# Tuning a minibinder against a Lokiarchaeota oxidoreductase domain

The target is a pyruvate/ketoisovalerate oxidoreductase catalytic domain-containing protein from a Candidatus Lokiarchaeota archaeon.

Target sequence: MDQNYEVDDLISPMIPINDAHLVLGLEPLETLRNLRFISEQTVVIINTHCLFPRNVIIGSEKGKEYPSIGKIIDILDQIARRTISMDFNKLSEVEFKDSLYANTIILGVGAREYQDIFDKKLMIQFLSEFFGESDKNIEAFKLGYRLVNP

Starting minibinder: MPRRLSREEKLEILREMRPMAIVLRPLGDEAVIQVPGRYRGREYVVSLHYRRDEDGRWRFVGASLSPDGLPSFVYSLPPRETLAAILEALRR

Folding the sequences together gives this model.
């Protein structure tokens, strides 16, 4: 099996792509790692819920500063076209009694912001086929899509 | 020279990596949705490739995996299985 992928699995470099138009920051520190793609044409949607890595919780990270959410948002506001920030984990917990749906809410917000790639009906159809028509992820996507932020 | 990834290693990475962001990067008639994530302390970037056809609709044309996000070492991935794995990982 491995031999079948050695040559045929390697492809040319990725299609040349300039700056990002949309960044969905599922975790705040990861959003900073993508700064090189963020510009005045980029809409950033950032989850302000922060999960500390295990190696940060114990004193091994003492003396190392993590930027506050406020500083992260300030940096993004200086370079992005627009930054939309919210604690999507809290929203998921309030609306669905579980934080498991936060990323799907974020996906819904992103789809609202960039509809020509993320067609709402096609996204809902695909999510319904993947998760099942009654799954809470369908409602989480719809919630994100209707969040009001111009 | 980076080590080649076996099929089993690619599937393990898809199944187990934690997505950290979703990045949309359009350029003309082409677009890439990049999903950086981490697996066992190493960065991987899964890319979903789209092309705009003559009627203006975006079509999903391929998926790929890049260790450390390096453009010169990009492995093709089965497209629908990759999309399914990303959606499942987003649930977690």
């Amino acid at each position: 099996m491995d031999q079948n992928y050695e040559v045929d699995d390697l492809i040319s470099p990725m299609i040349p792509i300039n700056d990002a138009h949309l960044v969905l920051g599922l975790e705040p520190l990861e959003t900073l790692r993508n700064l090189r793609f963020i510009s005045e044409q980029t809409v950033v949607i950032i989850n302000t819920h922060c999960l500390f890595p295990r190696n940060v919780i114990i004193g091994s990270e003492k003396g190392k500063e993590y930027p506050s959410i406020g500083k992260i948002i300030d940096i993004l506001d200086q370079i992005a076209r627009r930054t939309i920030s919210m604690d999507f984990n809290k929203l998921s917990e309030v609306e669905f009694k579980d934080s498991l749906y936060a990323n799907t809410i974020i996906l819904g917000v992103g789809a609202r912001e960039y509809q020509d790639i993320f067609d709402k009906k096609l996204m809902i159809q695909f999510l319904s086929e993947f998760f099942g028509e009654s799954d809470k992820n369908i409602e989480a996507f719809k919630l994100g899509y209707r969040l009001v932020n111009p | 020279m980076p080590r080649r990834l076996s099929r089993e290693e690619k599937l393990e990475i898809l199944r187990e990596m934690r997505p950290m962001a979703i990045v949309l990067r359009p350029l003309g008639d082409e677009a890439v949705i990049q999903v950086p994530g981490r697996y066992r302390g190493r960065e991987y970037v899964v890319s979903l490739h789209y092309r705009r056809d003559e009627d203006g609709r975006w079509r999903f044309v391929g998926a790929s995996l890049s260790p450390d996000g390096l453009p010169s070492f990009v492995y093709s991935l089965p497209p629908r299985e990759t999309l399914a794995a990303i959606l499942e990982a987003l649930r977690r």

Every structure and binding outcome here is a computer prediction, not a measurement.

## 1. R18L/L90R

The binder's Arg18 grazes target Glu27, while Leu90, on its second helix, packs against target Asn103 and makes a backbone hydrogen bond to it. With both swaps, predicted binding is greatly reduced, so the starting design remains the running best.

The binder shifts. Leu18 reaches target Leu51, but Arg90 finds no lasting partner, and binder Leu87 leaves target Phe126 and Leu127. A charge at position 90 may unseat the helix, though either swap could be responsible.

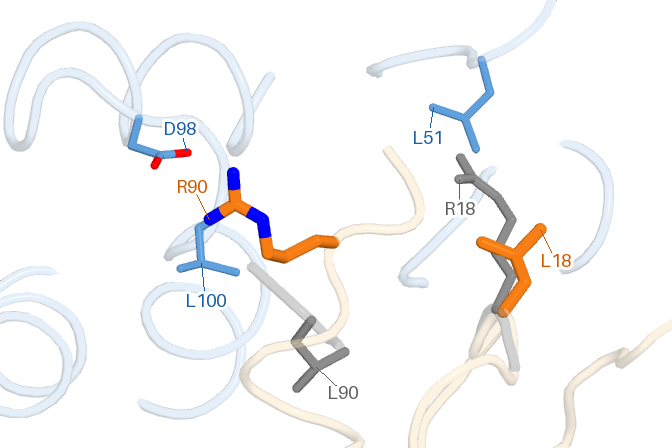
L90R/R18L near target Leu51, Asp98 and Leu100, with the old binder overlaid on the new pose, old side chains gray, new ones orange and target residues blue. In every panel, a dashed line is a polar contact in that particular model; only those that persist from model to model count as bonds in the text.

## 2. M20P/A21K/L24A

These swaps all fall on the binder's first strand. Met20 pairs its backbone with target Leu26 and Glu27, and Ala21 brushes target Glu30 and Asn34. Leu24 pairs with target His21 and Leu22 and packs against Leu22, Tyr114 and Ile117.

Predicted binding is reduced. The binder docks differently, with none of the new residues in steady contact. Proline lacks a backbone NH to donate, so it plausibly disrupts the strand pairing.

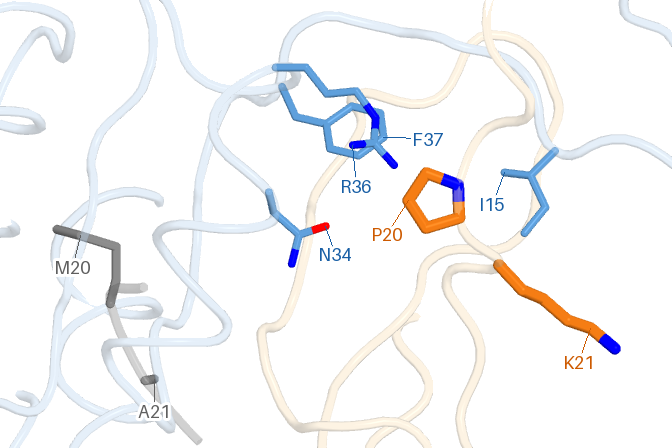
M20P/A21K near target Ile15, Asn34, Arg36 and Phe37, with the old binder overlaid on the new pose.

## 3. L24Y/R91E

Binder Leu24 sits against target Leu22, Tyr114 and Ile117, and Arg91 lies on target Phe131 and Asn137. This mutant's predicted binding is sharply reduced.

No reliable pose emerges, so there are no new contacts to read. Tyrosine may be too bulky for leucine's place, or glutamate may be unwelcome beside Phe131.

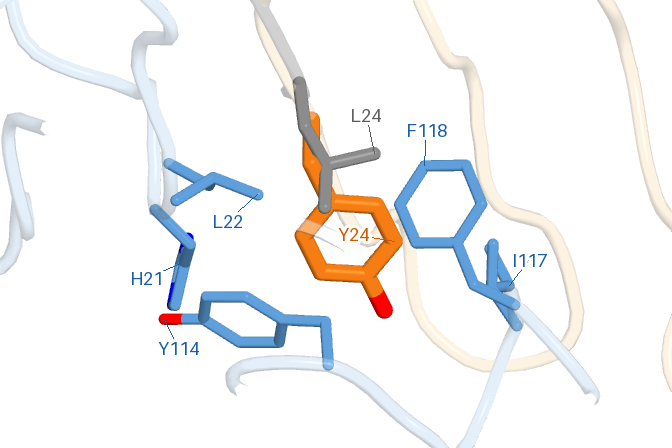
L24Y with target His21, Leu22, Tyr114, Ile117 and Phe118.

## 4. E8D/R18V/R91F

Binder Glu8 has no steady partner, Arg18 skims target Glu27, and Arg91 rests on target Phe131 and Asn137. Predicted binding is essentially unchanged, and the swaps are not kept.

Asp8 stays free, Val18 meets target Phe52, and Phe91 nestles against target Asn103, Thr104, Leu107 and Phe131. The pose shifts, however, separating binder Ile33 from target Phe118 and binder Ala84 from target Phe130. The gains and losses may cancel.

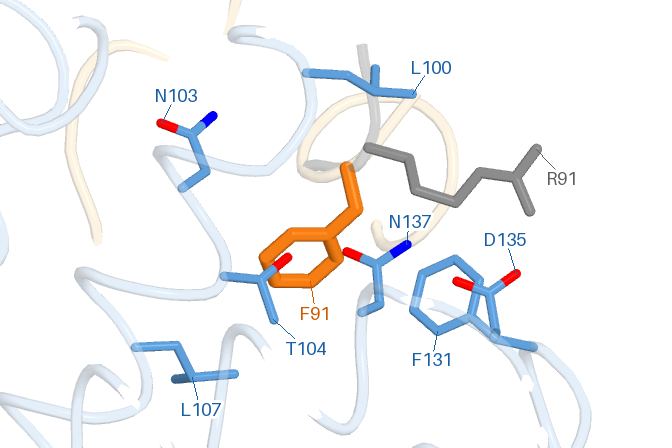
R91F among target Leu100, Asn103, Thr104, Leu107 and Phe131.

## 5. P19R/M20P

Binder Pro19 lightly touches target Leu26, and Met20 hydrogen-bonds to the backbone of target Leu26 and Glu27 while packing on Glu30. Together, the swaps reduce predicted binding.

The binder adopts another pose, with Arg19 unpartnered and Pro20 just reaching target Phe126. As in mutant 2, the strand pairing at position 20 is lost, which points toward the proline.

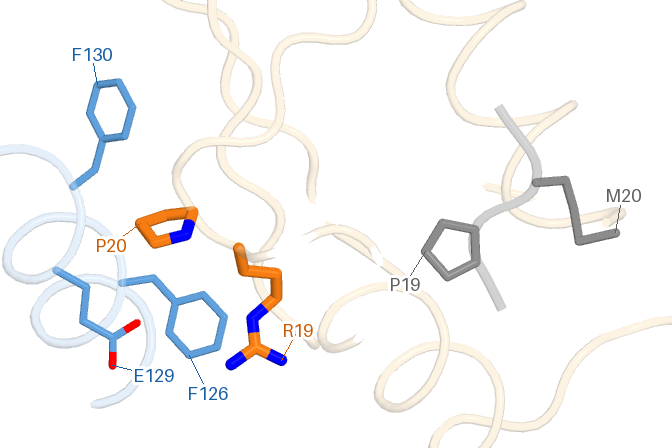
M20P/P19R near target Phe126, Glu129 and Phe130, with the old binder overlaid on the new pose.

## 6. L27A/L90K

Binder Leu27 makes glancing contact with target Pro16 and Asn18, and Leu90 sits on target Asn103. Predicted binding is heavily reduced, and the complex has no dependable arrangement.

This echoes mutant 1, which also put a positive charge at position 90. That site may need a nonpolar side chain, although trimming Leu27 could contribute.

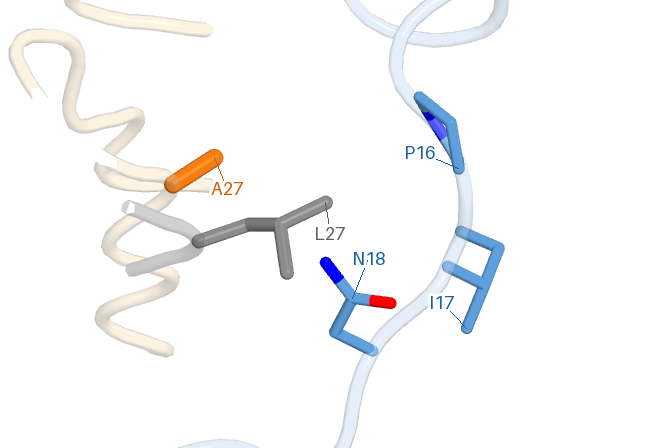
L27A beside target Pro16, Ile17 and Asn18.

## 7. Q34R/L87H

Binder Gln34 makes no regular contact, whereas Leu87 packs into target Phe126, Leu127 and Phe130. The result is a large reduction in predicted binding.

In a shifted pose, Arg34 lies on target Phe37 and His87 moves to target Phe130 and Phe131, while binder Leu24 loses target Ile117. A flat, polar histidine is probably a poor substitute for leucine in this greasy patch.

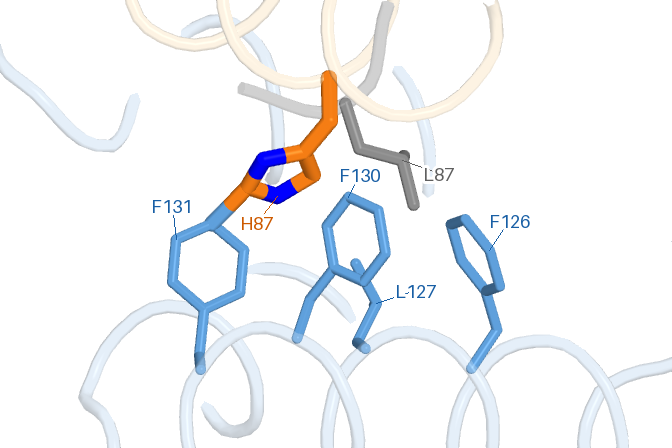
L87H with target Phe126, Leu127, Phe130 and Phe131.

## 8. E30I/A31L

On the binder's second strand, Glu30 has no lasting contact and Ala31 only brushes target Ile117. Predicted binding is reduced for this mutant.

Ile30 finds no partner. Leu31 does pack against Ile117, but the binder shifts, and its Ile33 and Ala84 lose target Phe118 and Phe130. Mutant 4 tolerated those same losses, so the contacts don't fully explain the drop.

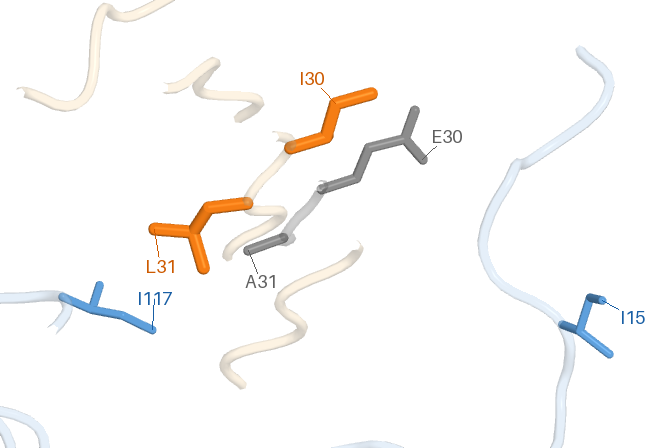
A31L/E30I near target Ile15 and Ile117.

## 9. K10Y/S47A

Binder Lys10 grazes target Tyr5, and Ser47 has no steady target contact. The pair of swaps reduces predicted binding.

Neither new residue engages the target. Binder Arg25 gains packing on target Pro16, and binder Glu43 is no longer close to the like-charged target Glu30. Both changes look helpful, leaving the outcome unexplained.

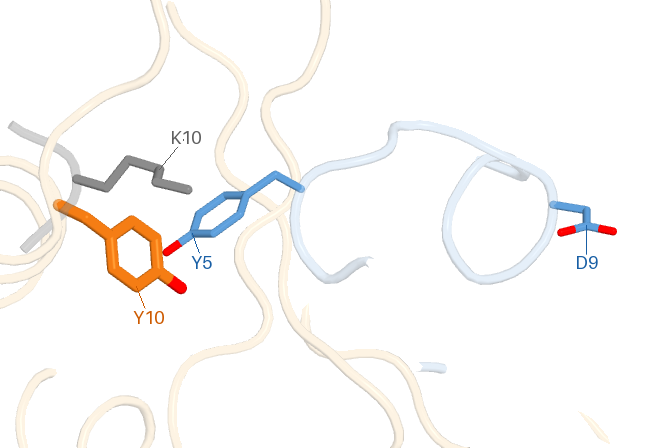
K10Y near target Tyr5 and Asp9.

## 10. M20P/L24A/R25H

Binder Met20 and Leu24 pair with the target's backbone, while Arg25 hydrogen-bonds to the backbone of target Asn18 and packs on Phe37. Predicted binding is again reduced.

The binder settles in a different pose, with Pro20 on target Glu129 and no steady contact for Ala24 or His25. Every mutant with Pro20 has now docked differently, suggesting that this backbone pairing helps set the orientation.

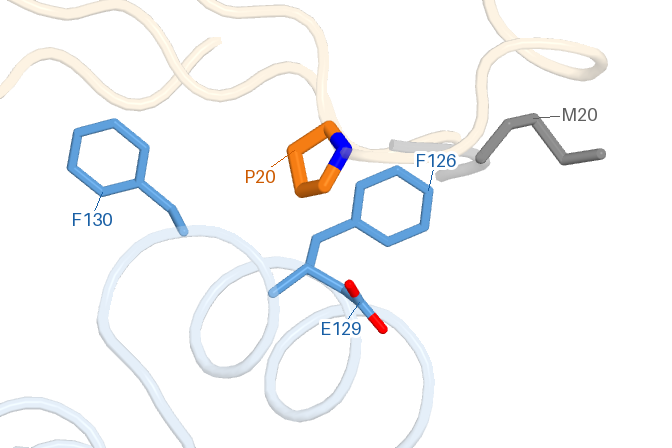
M20P near target Phe126, Glu129 and Phe130, with the old binder overlaid on the new pose.

## 11. L87F/L90E

Binder Leu87 rests on target Phe126, Leu127 and Phe130, and Leu90, a helical turn away, on target Asn103. Replacing both leaves predicted binding greatly reduced, with no trustworthy pose.

Charges of either sign at position 90 have now accompanied large losses. Phenylalanine at 87 keeps the hydrophobic character but may have the wrong shape; this mutant cannot separate the effects.

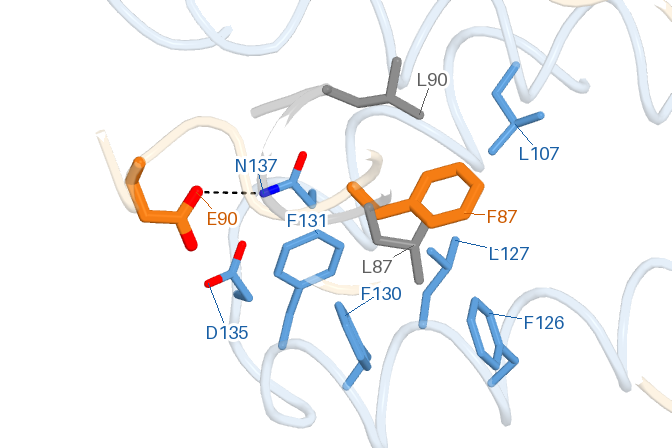
L87F/L90E with target Leu107, Phe126, Leu127, Phe130 and Phe131.

## 12. K10R/E88R

Binder Lys10 sits at the edge of target Tyr5, and Glu88 packs against target Phe130. Predicted binding is improved, and this mutant becomes the running best.

Arg10 has no steady contact, Arg88 keeps the packing on Phe130, and binder Arg25 picks up target Pro16. Arginine generally suits an aromatic face better than glutamate does, and added positive charge may suit this acidic target. Neither swap can be credited alone.

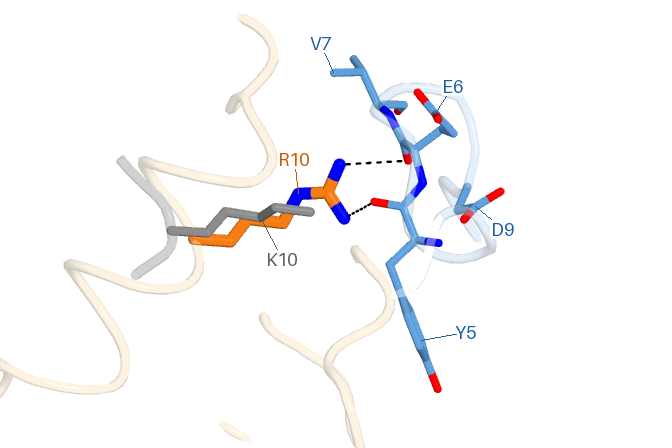
K10R near target Tyr5, Glu6, Val7 and Asp9.

## 13. L77F/L87R

In the running best, binder Leu77 has no regular partner and Leu87 packs on target Leu127 and Phe130. Predicted binding is severely reduced, and no convincing pose is found.

Burying a charge among those nonpolar residues is likely costly. Histidine, phenylalanine and arginine at 87 have all come with large losses, though always alongside another swap.

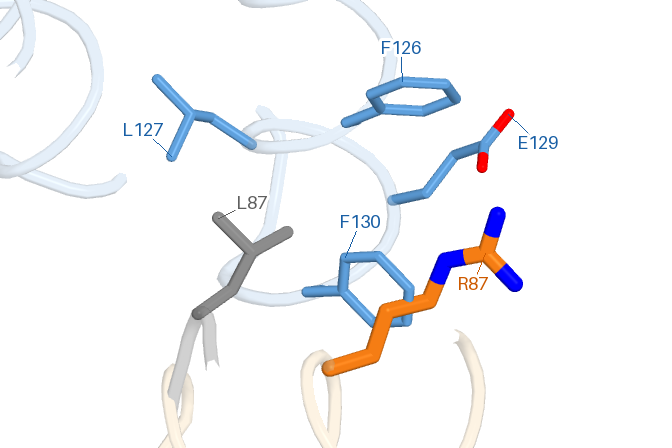
L87R overlaid on the earlier design's pose, with target Phe126, Leu127, Glu129 and Phe130.

## 14. A21L/P26I/D68E

Binder Ala21 skims target Leu24, Leu26 and Asn34, Pro26 packs on target His21, and Asp68 has no steady contact. These swaps improve predicted binding and join the running best.

Leu21 packs against target Glu30 and Asn34. Ile26 adds a backbone hydrogen bond to target His21 and reaches Tyr114 and Ile117. Glu68 stays free, while binder Arg10 forms a salt bridge with target Glu6. Replacing proline frees a backbone NH, so the gain plausibly comes from longer strand pairing and fuller packing.

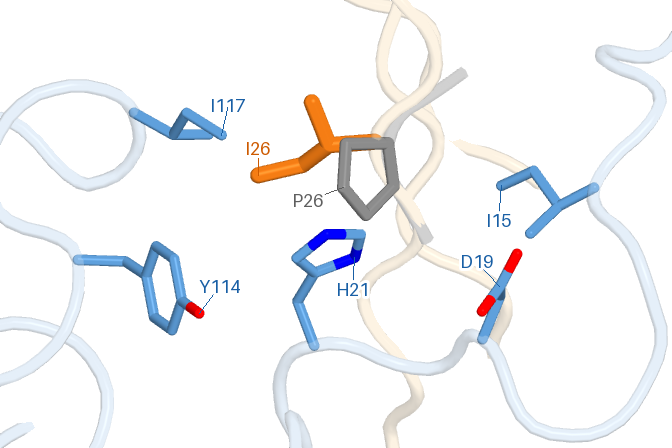
P26I with target Ile15, Asp19, His21, Tyr114 and Ile117.

## 15. P36F/V74T

Binder Pro36 has no lasting contact, and Val74, in a loop, brushes target Leu10 and Ser12. Predicted binding is improved, making this the new running best.

Phe36 packs on target Phe37, as binder Leu21 now does too. Thr74 pairs its backbone with target Ile11 and packs on Ile11 and Pro13. Binder Glu68 gains a salt bridge to target Arg36, though Arg10 loses its own. The cluster around Phe37 and the anchored loop may both help.

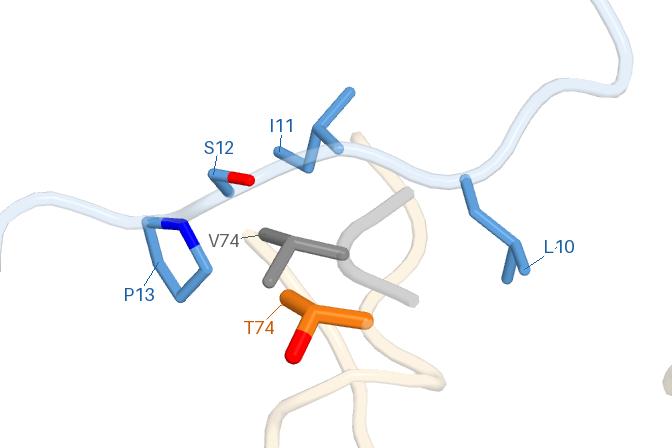
V74T with target Leu10, Ile11, Ser12 and Pro13.

## 16. L24A/T74V

Binder Leu24 packs on target Leu22, Tyr114 and Ile117, and Thr74 pairs with target Ile11. With alanine and valine in their places, predicted binding is reduced, so mutant 15 stands.

Ala24 keeps its backbone hydrogen bonds but loses the packing. Val74 loses the pairing with Ile11 and makes only light contact. Binder Leu21 and Arg25 also leave target Phe37. Strand pairing probably needs side-chain support, and threonine may favor the loop shape that meets Ile11.

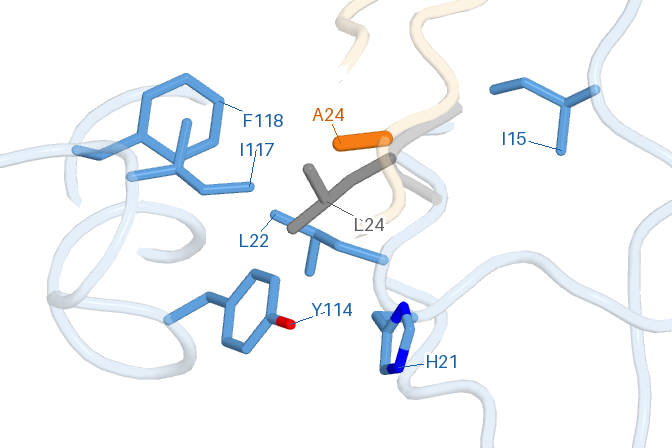
L24A with target His21, Leu22, Tyr114, Ile117 and Phe118.

## 17. R7V/L77F/R92S

Binder Arg7 hydrogen-bonds to the backbone of target Glu6, Leu77 has no steady partner, and Arg92 grazes target Leu100. This combination reduces predicted binding.

Val7 cannot make that side-chain bond, Phe77 gains nothing, and Ser92 still just touches Leu100. Binder Arg25 loses its bond to target Asn18, and Thr74 its packing on target Ile11. These losses, and the removal of positive charge, may account for the result.

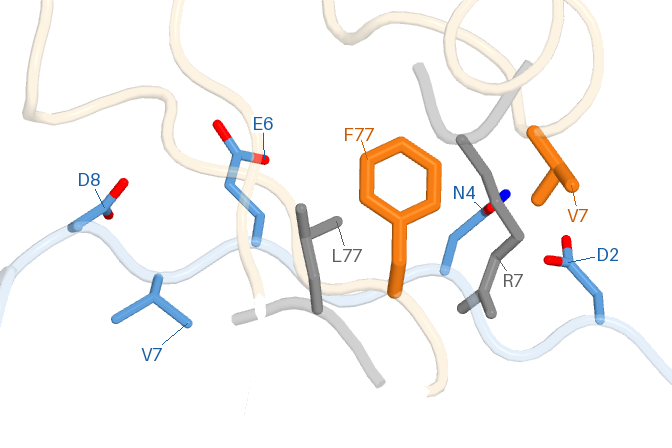
R7V/L77F near target Asp2, Asn4, Glu6, Val7 and Asp8.

## 18. R18N/E43M/E68N

Binder Arg18, Glu43 and Glu68 form salt bridges with target Glu27, Arg33 and Arg36, respectively, and Glu43 also lies near the like-charged target Glu30. Predicted binding is about the same, and the swaps are not carried forward.

The asparagines make no steady contact, while Met43 packs on target Glu30. These salt bridges may be worth little, or relieving the repulsion may offset their loss.

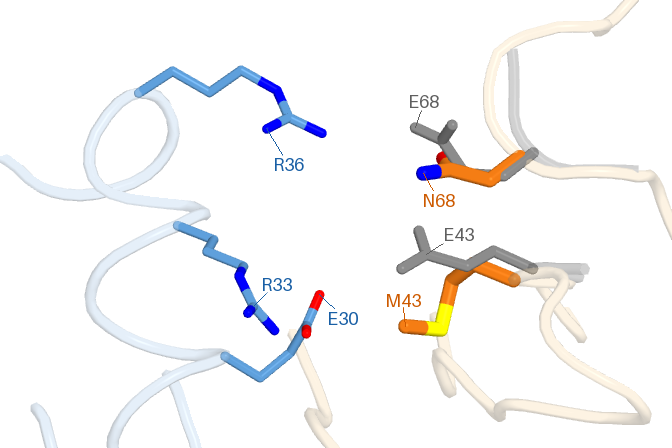
E43M/E68N with target Glu30, Arg33 and Arg36.

## The final design

Mutant 15 is the overall best, carrying K10R/A21L/P26I/P36F/D68E/V74T/E88R. Its predicted binding is greatly improved over the start, and its interface is modelled with confidence.

Final sequence: MPRRLSREERLEILREMRPMLIVLRILGDEAVIQVFGRYRGREYVVSLHYRRDEDGRWRFVGASLSPEGLPSFTYSLPPRETLAAILRALRR

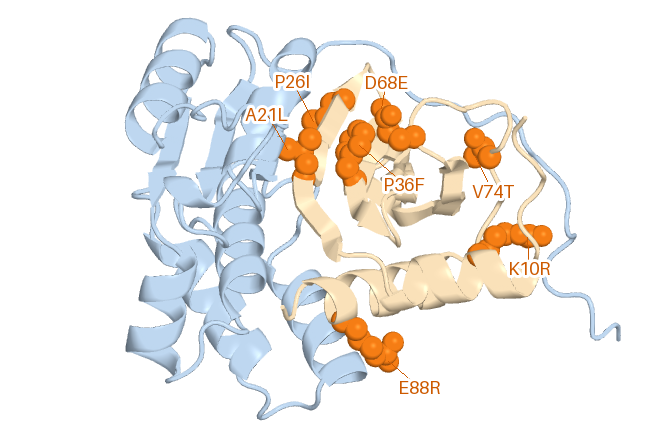
The final complex, with the target pale blue, the binder pale orange and side chains that differ from the start as orange spheres.

## What this target wants

The predictions favor a binder strand that pairs with the target's backbone from His21 to Glu27, using binder positions 20, 22, 24 and 26. Medium-sized hydrophobic side chains back it up, with Leu24 and Ile26 against target Tyr114 and Ile117. Binder Leu21, Arg25 and Phe36 gather around target Phe37, and Thr74 ties a loop to target Ile11.

The binder's second helix supplies another anchor. The models prefer leucine at 87, against target Phe126, Leu127 and Phe131, and at 90, against target Asn103. Arginine fits at 88 and 91 along the edge of that aromatic patch, and phenylalanine appears tolerable at 91. The salt bridges from binder positions 18, 43 and 68 look negotiable.

Since swaps were always tested in groups, each warning is an inference: the predictions disfavor proline at 20, alanine or tyrosine at 24, charged or aromatic residues at 87, and either charge at 90.